# Shaping a helical minibinder against a plant DCL protein

The surface this minibinder covers on its target, a DCL protein from flowering plants (Mesangiospermae), is largely helical, with aliphatic and aromatic side chains interspersed with charged ones. It brings together segments from both ends of the target sequence, which may represent a single domain.

Target sequence: MVWVVEALDQYSSLSRYMDGERLTPQDEKDVVNKLLAHHPHSEDKIGCGLDSIMVDRHPQFKHSRCLFVVRTDGGWIDFSYQKCLRAYVRDKYPSYAERFIKEHFKRGSG

The starting binder, 85 residues long: MDQADPVLFAILNLLDRAQGMSLREIRRARNFLRRVLRRLIRAYREHRRRNGGPDPEYDDEYRRIRGSLRIGIEILEAFMRRAAQ

This is the structural model for those sequences.
Amino acid sequence: MVWVVEALDQYSSLSRYMDGERLTPQDEKDVVNKLLAHHPHSEDKIGCGLDSIMVDRHPQFKHSRCLFVVRTDGGWIDFSYQKCLRAYVRDKYPSYAERFIKEHFKRGSG
Amino acid sequence: MDQADPVLFAILNLLDRAQGMSLREIRRARNFLRRVLRRLIRAYREHRRRNGGPDPEYDDEYRRIRGSLRIGIEILEAFMRRAAQ
């Protein structure tokens, strides 16, 4: 359903990146502030420091794409998009959070 | 990643921006999401007809995107009610 993401492009363009591509500074700021900052283990993901955010294939499940923190020492690690979104919804929209979780993240895995 | 997570992220970005928007701008955004939702439902009906049966991955993605749009619209409508007071 790529056309849906295209219709919402003015609010996010993350689907337009190619594998191995680093985000623009603007998209990086959005991802850091809204996704990574809400990750339960964001400090562990950042490590020694954040250089950039990258889109690439998951190292273990190569049919999946994910976001990576590229650290200032050249290391990189994936972070869970769904964990970030779940934490963000709970923080910013608490009265709707359980409905978002039920509809989007399936039962019980929260 | 499938498209459901990017869609939810885009909707959340919209909702964050909407907190600083006028009633007219919020109404415009809500009407926009309603148009997207109507198009999604129509496209899904056509997909079901062409596919001739269940398509579990497509059906699941549809349900998740539909849910995000519906809840996003509901939140914008709540914003409109508060802005009208």

All structures here are predictions, and each effect on binding comes from a computed assessment of the interface, with nothing measured.

The binder's helix 1 runs across this surface. Helix 2 lies against the target's N-terminal helix, while helix 3 reaches from the target's N-terminus to the helical stretch near its C-terminus. Each mutant is made from, and compared with, the best design so far, called the current lead.

## The salt bridge on helix 3

E74D is predicted to bind more tightly than the starting design. The glutamate on helix 3 forms a salt bridge with target R99, and the aspartate keeps it. A shorter side chain may give up less freedom to make the same pairing, though the contacts alone do not explain the gain. This mutant becomes the current lead.

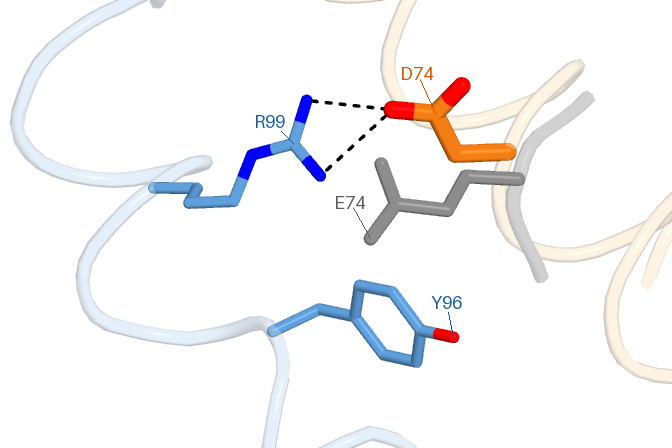
E74D beside target Y96 and R99, with the old side chain in gray, the new one in orange and target residues in blue. These views use one predicted model apiece and draw its polar contacts as dashes; some don't hold up in repeat predictions, and the text doesn't count them.

## The contact face of helix 1

With A10K, predicted binding is far weaker, and the alanine stays. It rests against target L8, whereas the lysine also reaches target V5 and forms a salt bridge with target D9. Binder F32 picks up target A7 as well. The added contacts evidently do not pay, perhaps because a long, charged side chain is costly in a snug, nonpolar spot.

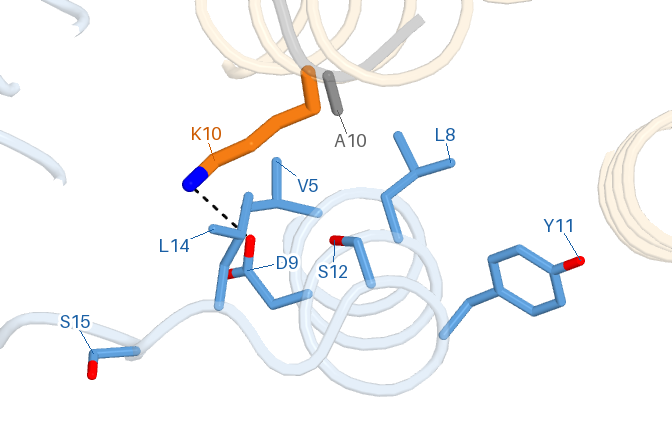
A10K among target V5, L8, D9 and Y11.

F9T is also predicted to bind far more weakly and is dropped. The phenylalanine sits in a pocket lined by target L14, D30, V31, K34, L35, Y81 and L85. With threonine, the binder cannot be placed reliably, so its new contacts are unknown. A small, polar side chain would presumably leave much of this mostly hydrophobic pocket empty.

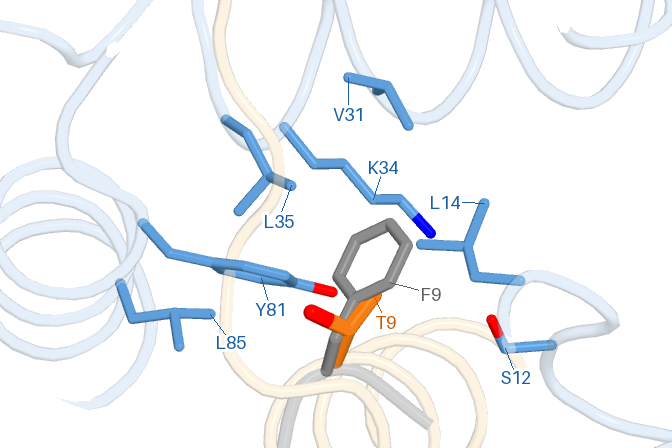
F9T laid onto the earlier design's pose, with target L14, V31, L35, Y81 and L85.

The L12E mutant is expected to bind far more weakly than the current lead, so leucine is retained. It lies against target Y88, V89 and Y93, an aromatic and aliphatic patch. The glutamate version yields no trustworthy arrangement of the complex, but the likely difficulty is stripping water from a carboxylate to bury it there.

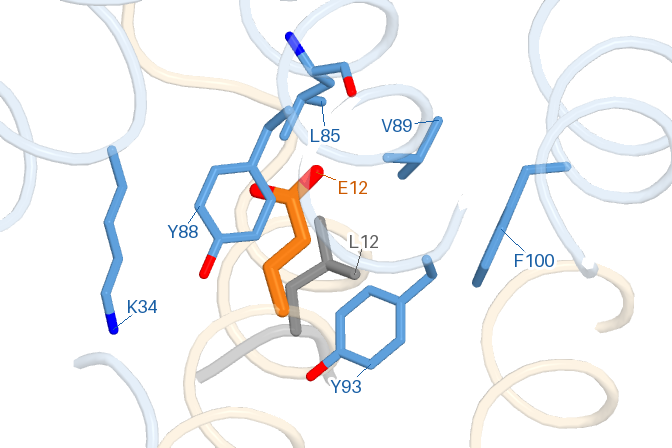
L12E superimposed on the earlier design's pose, near target Y88, V89 and Y93.

Binder L8F weakens predicted binding by a large margin and is set aside. The leucine nestles among target L85, F100, H104 and F105. Phenylalanine trades target F105 for V89, while binder L12 loses its own contact with that valine. The ring may be crowding its neighbour, which suggests that shape matters here as well as hydrophobicity.

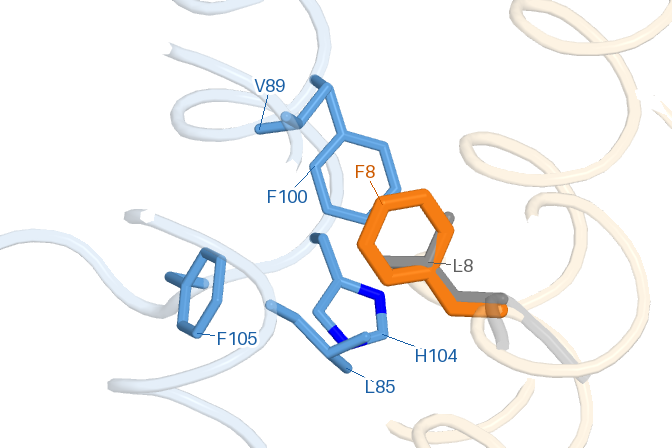
Binder L8F surrounded by target L85, V89, F100, H104 and F105.

For P6E, the prediction is tighter binding. Proline, near the start of helix 1, leans on target Y81. Glutamate instead lies against target S15 and hydrogen bonds to its backbone and side chain. Nearby, binder M1 gains contact with target L14, and binder Q3 bonds to the backbone of target M1 and V2. In exchange, binder F32 loses target Y11, and binder S68 loses its hydrogen bond to target H104. The gain could come from the carboxylate's pairing with serine, or from the helix settling differently without proline. P6E joins E74D in the current lead.

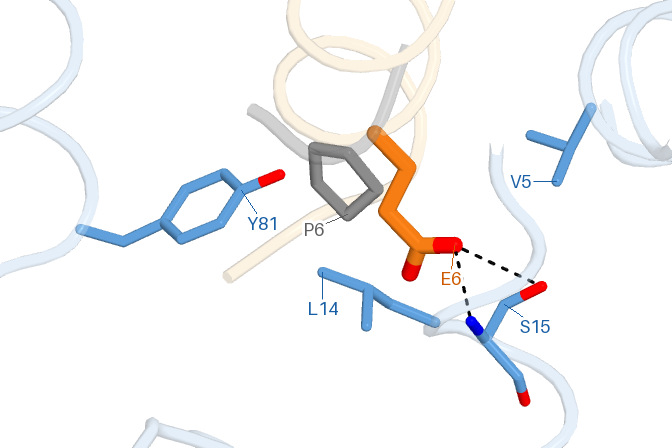
P6E with target V5, L14, S15 and Y81.

## From the edge of helix 2 to the helix 1 pocket

A43E leaves predicted binding about the same and is not adopted. The alanine on helix 2 only grazes target W3, while glutamate lies against it and forms a hydrogen bond. At the edge of the interface, that bond may do little more than replace one with water.

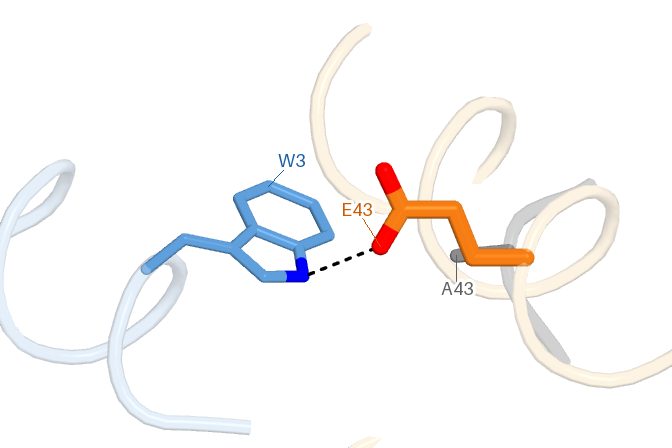
A43E next to target W3.

F9Y is predicted to bind about as tightly as the current lead, which keeps its phenylalanine. Tyrosine holds on to target S12, L14, L35, Y81 and L85 but gives up D30, V31 and K34, and binder M1 slips off target L14. Set beside F9T, this suggests that the pocket needs a bulky ring and can accommodate an added hydroxyl.

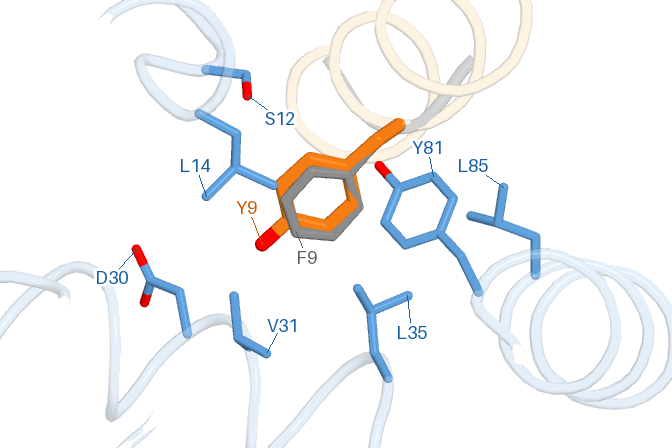
F9Y amid target S12, L14, L35, Y81 and L85.

## Around the rim

Little changes in predicted binding with R63E, and it is not kept. The arginine on helix 3 hydrogen bonds to the backbone of target E103 and K106, whereas glutamate only brushes E103. Binder M1 and F9 also lose target L14 and S12, respectively. Since even reversing the charge is tolerated, these backbone bonds probably contribute little.

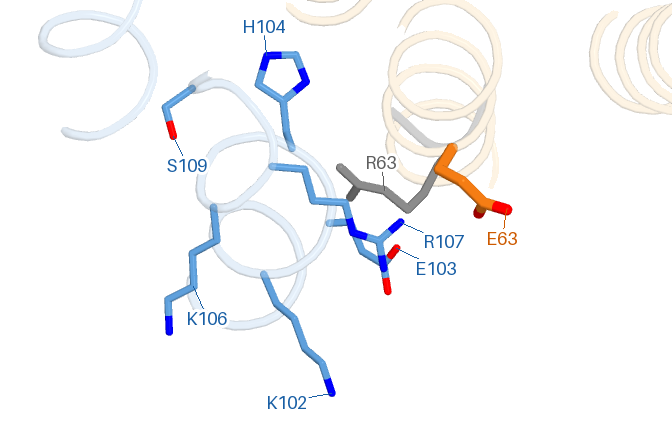
R63E near target E103, H104, K106 and R107.

The R17K mutant is modelled to bind much as the current lead does, so arginine remains. On helix 1, it bonds to the backbone of target Q10 and rests on target Y11, and lysine scarcely reaches either. The guanidinium group's particular contacts seem dispensable, at least while the positive charge is preserved.

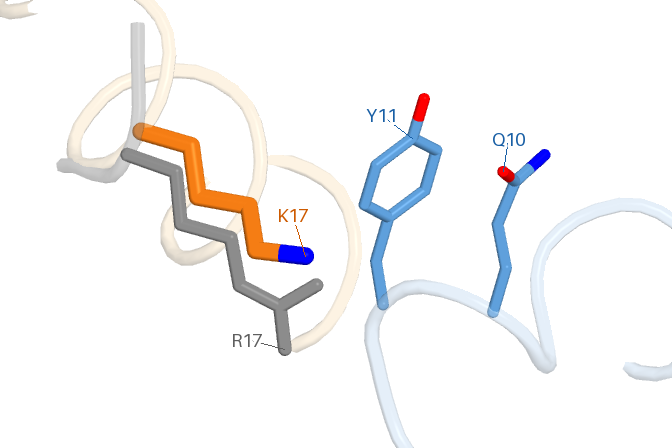
R17K beside target Q10 and Y11.

A4N is predicted to bind more weakly and is discarded. Alanine and asparagine both make only marginal contact with target H104, and binder S68 regains its hydrogen bond to that histidine. The contacts do not account for the loss. One possibility is that asparagine, a poorer helix former, unsettles the start of helix 1.

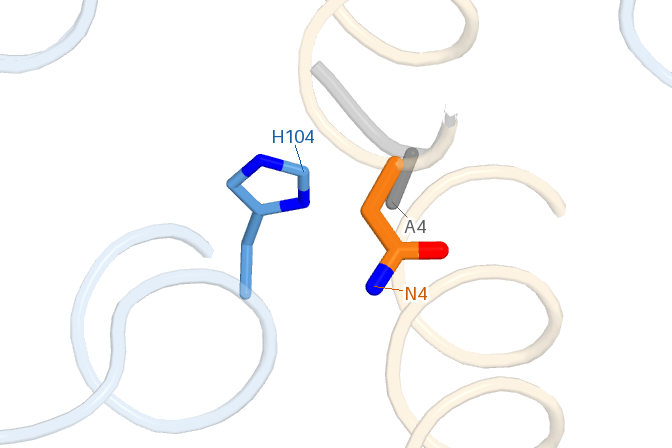
A4N alongside target H104.

F32M makes no appreciable difference to predicted binding and is not carried forward. Either side chain reaches from helix 2 to target L8. In the mutant, binder I11 gains contact with that leucine as binder V7 loses it, binder D16 bonds to target Y88 and Y93, and binder F9 loses target S12. A flexible nonpolar chain appears to serve as well as the ring.

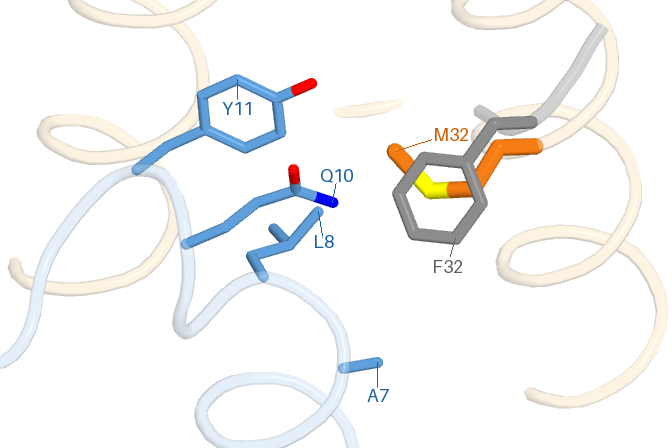
F32M with target A7, L8, Q10 and Y11.

## Helix 3 against the target's C-terminal region

Weaker binding is predicted for I71E, so the current lead stands. Isoleucine lies against target Y96, R99 and F100. Glutamate loses the tyrosine and forms a salt bridge with the arginine. Elsewhere, binder N13 gains a hydrogen bond to target K34, and binder M1 leaves target L14. The ion pair probably cannot repay the cost of placing a charge against an aromatic patch.

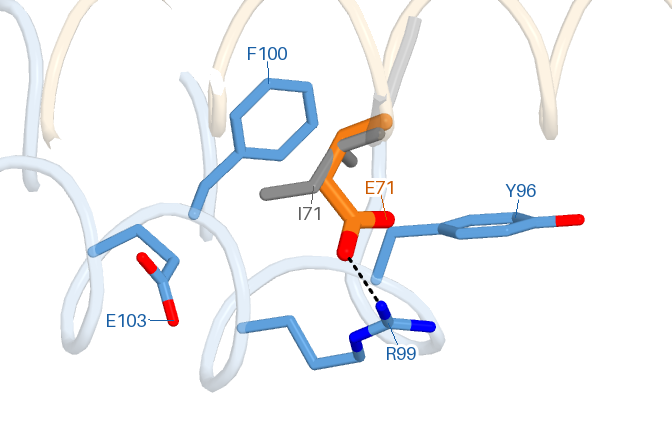
I71E facing target Y96, R99, F100 and E103.

At the same position, I71T leaves predicted binding essentially level and is not taken up. Threonine preserves the packing against target Y96, R99 and F100 and adds hydrogen bonds to target R99 and E103. Polarity itself therefore seems acceptable, pointing to glutamate's charge or shape as its liability.

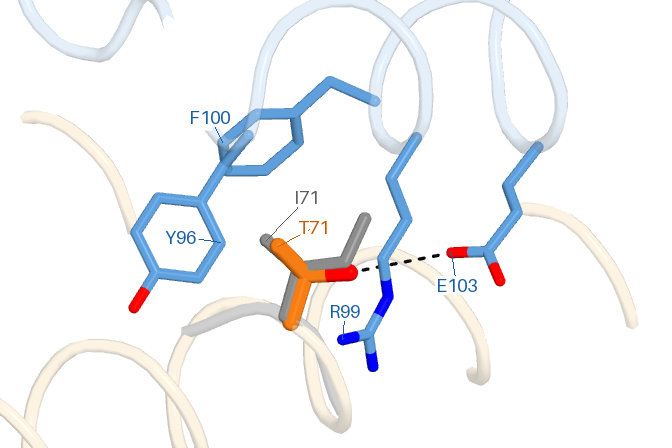
I71T facing target Y96, R99, F100 and E103.

## Along the target's N-terminal helix

V7L is expected to bind about as well as the current lead, and valine stays. From helix 1, valine touches target V4, V5 and L8, while leucine misses V5. Binder V36 gains target L8, but binder L40 and I65 lose target M1 and V4, respectively. The extra bulk seems merely to redistribute the packing.

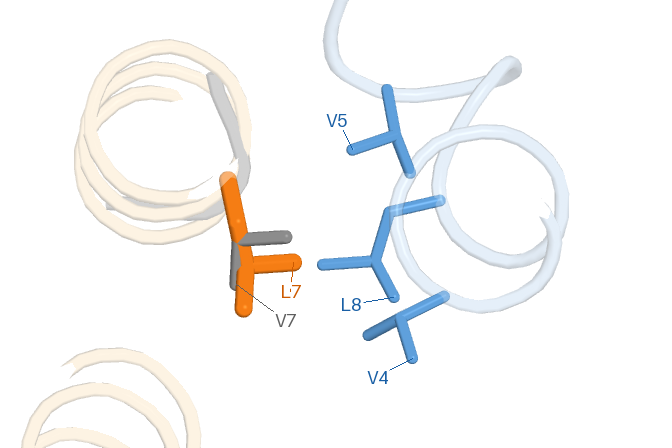
V7L against target V4, V5 and L8.

With I11V, computed binding hardly moves, and the change is passed over. Both side chains on helix 1 only skim target L8, so trimming a carbon presumably removes little from the interface.

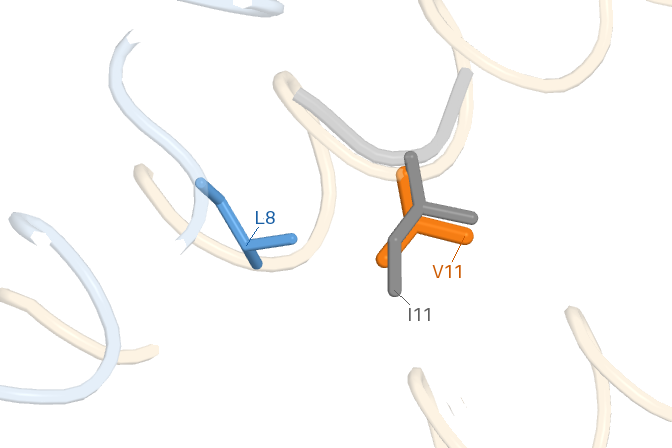
I11V near target L8.

R39Y is predicted to bind with similar strength and is left out. Arginine and tyrosine on helix 2 each lie against target W3, although the mutant loses the contact between binder M1 and target L14. Both offer a flat group, which may be why either suits the tryptophan.

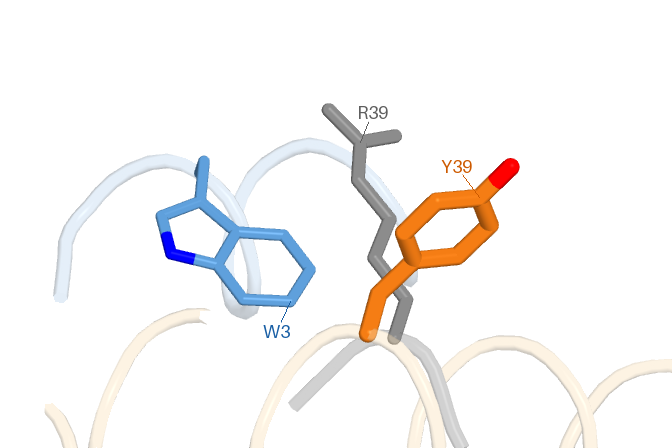
R39Y beside target W3.

## The interface as a whole

The best design carries P6E and E74D. It is predicted to bind far more tightly than the starting binder, and its interface is modelled with confidence.

Final sequence: MDQADEVLFAILNLLDRAQGMSLREIRRARNFLRRVLRRLIRAYREHRRRNGGPDPEYDDEYRRIRGSLRIGIDILEAFMRRAAQ

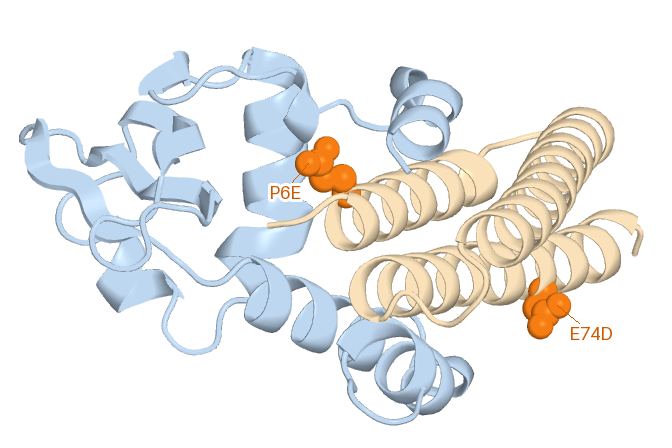
The final complex, with the target in pale blue, the binder in pale orange and the side chains from P6E and E74D as orange spheres.

The predictions favor a binder anchored by the closely fitted hydrophobic face of helix 1. That means leucine at position 8, phenylalanine or tyrosine at 9, a small residue such as alanine at 10, and a nonpolar one such as leucine at 12. Around this core, they favor glutamate at 6 beside target S15, aspartate at 74 opposite target R99, alanine over asparagine at 4, and an uncharged, branched side chain at 71. Binder positions 7, 11, 17, 32, 39, 43 and 63 tolerate the substitutions tried without benefiting from them.

The predictions argue against enlarging binder positions 8 or 10, shrinking 9 to a small polar residue, or putting charge at 10, 12 or 71, even where it brings a new salt bridge.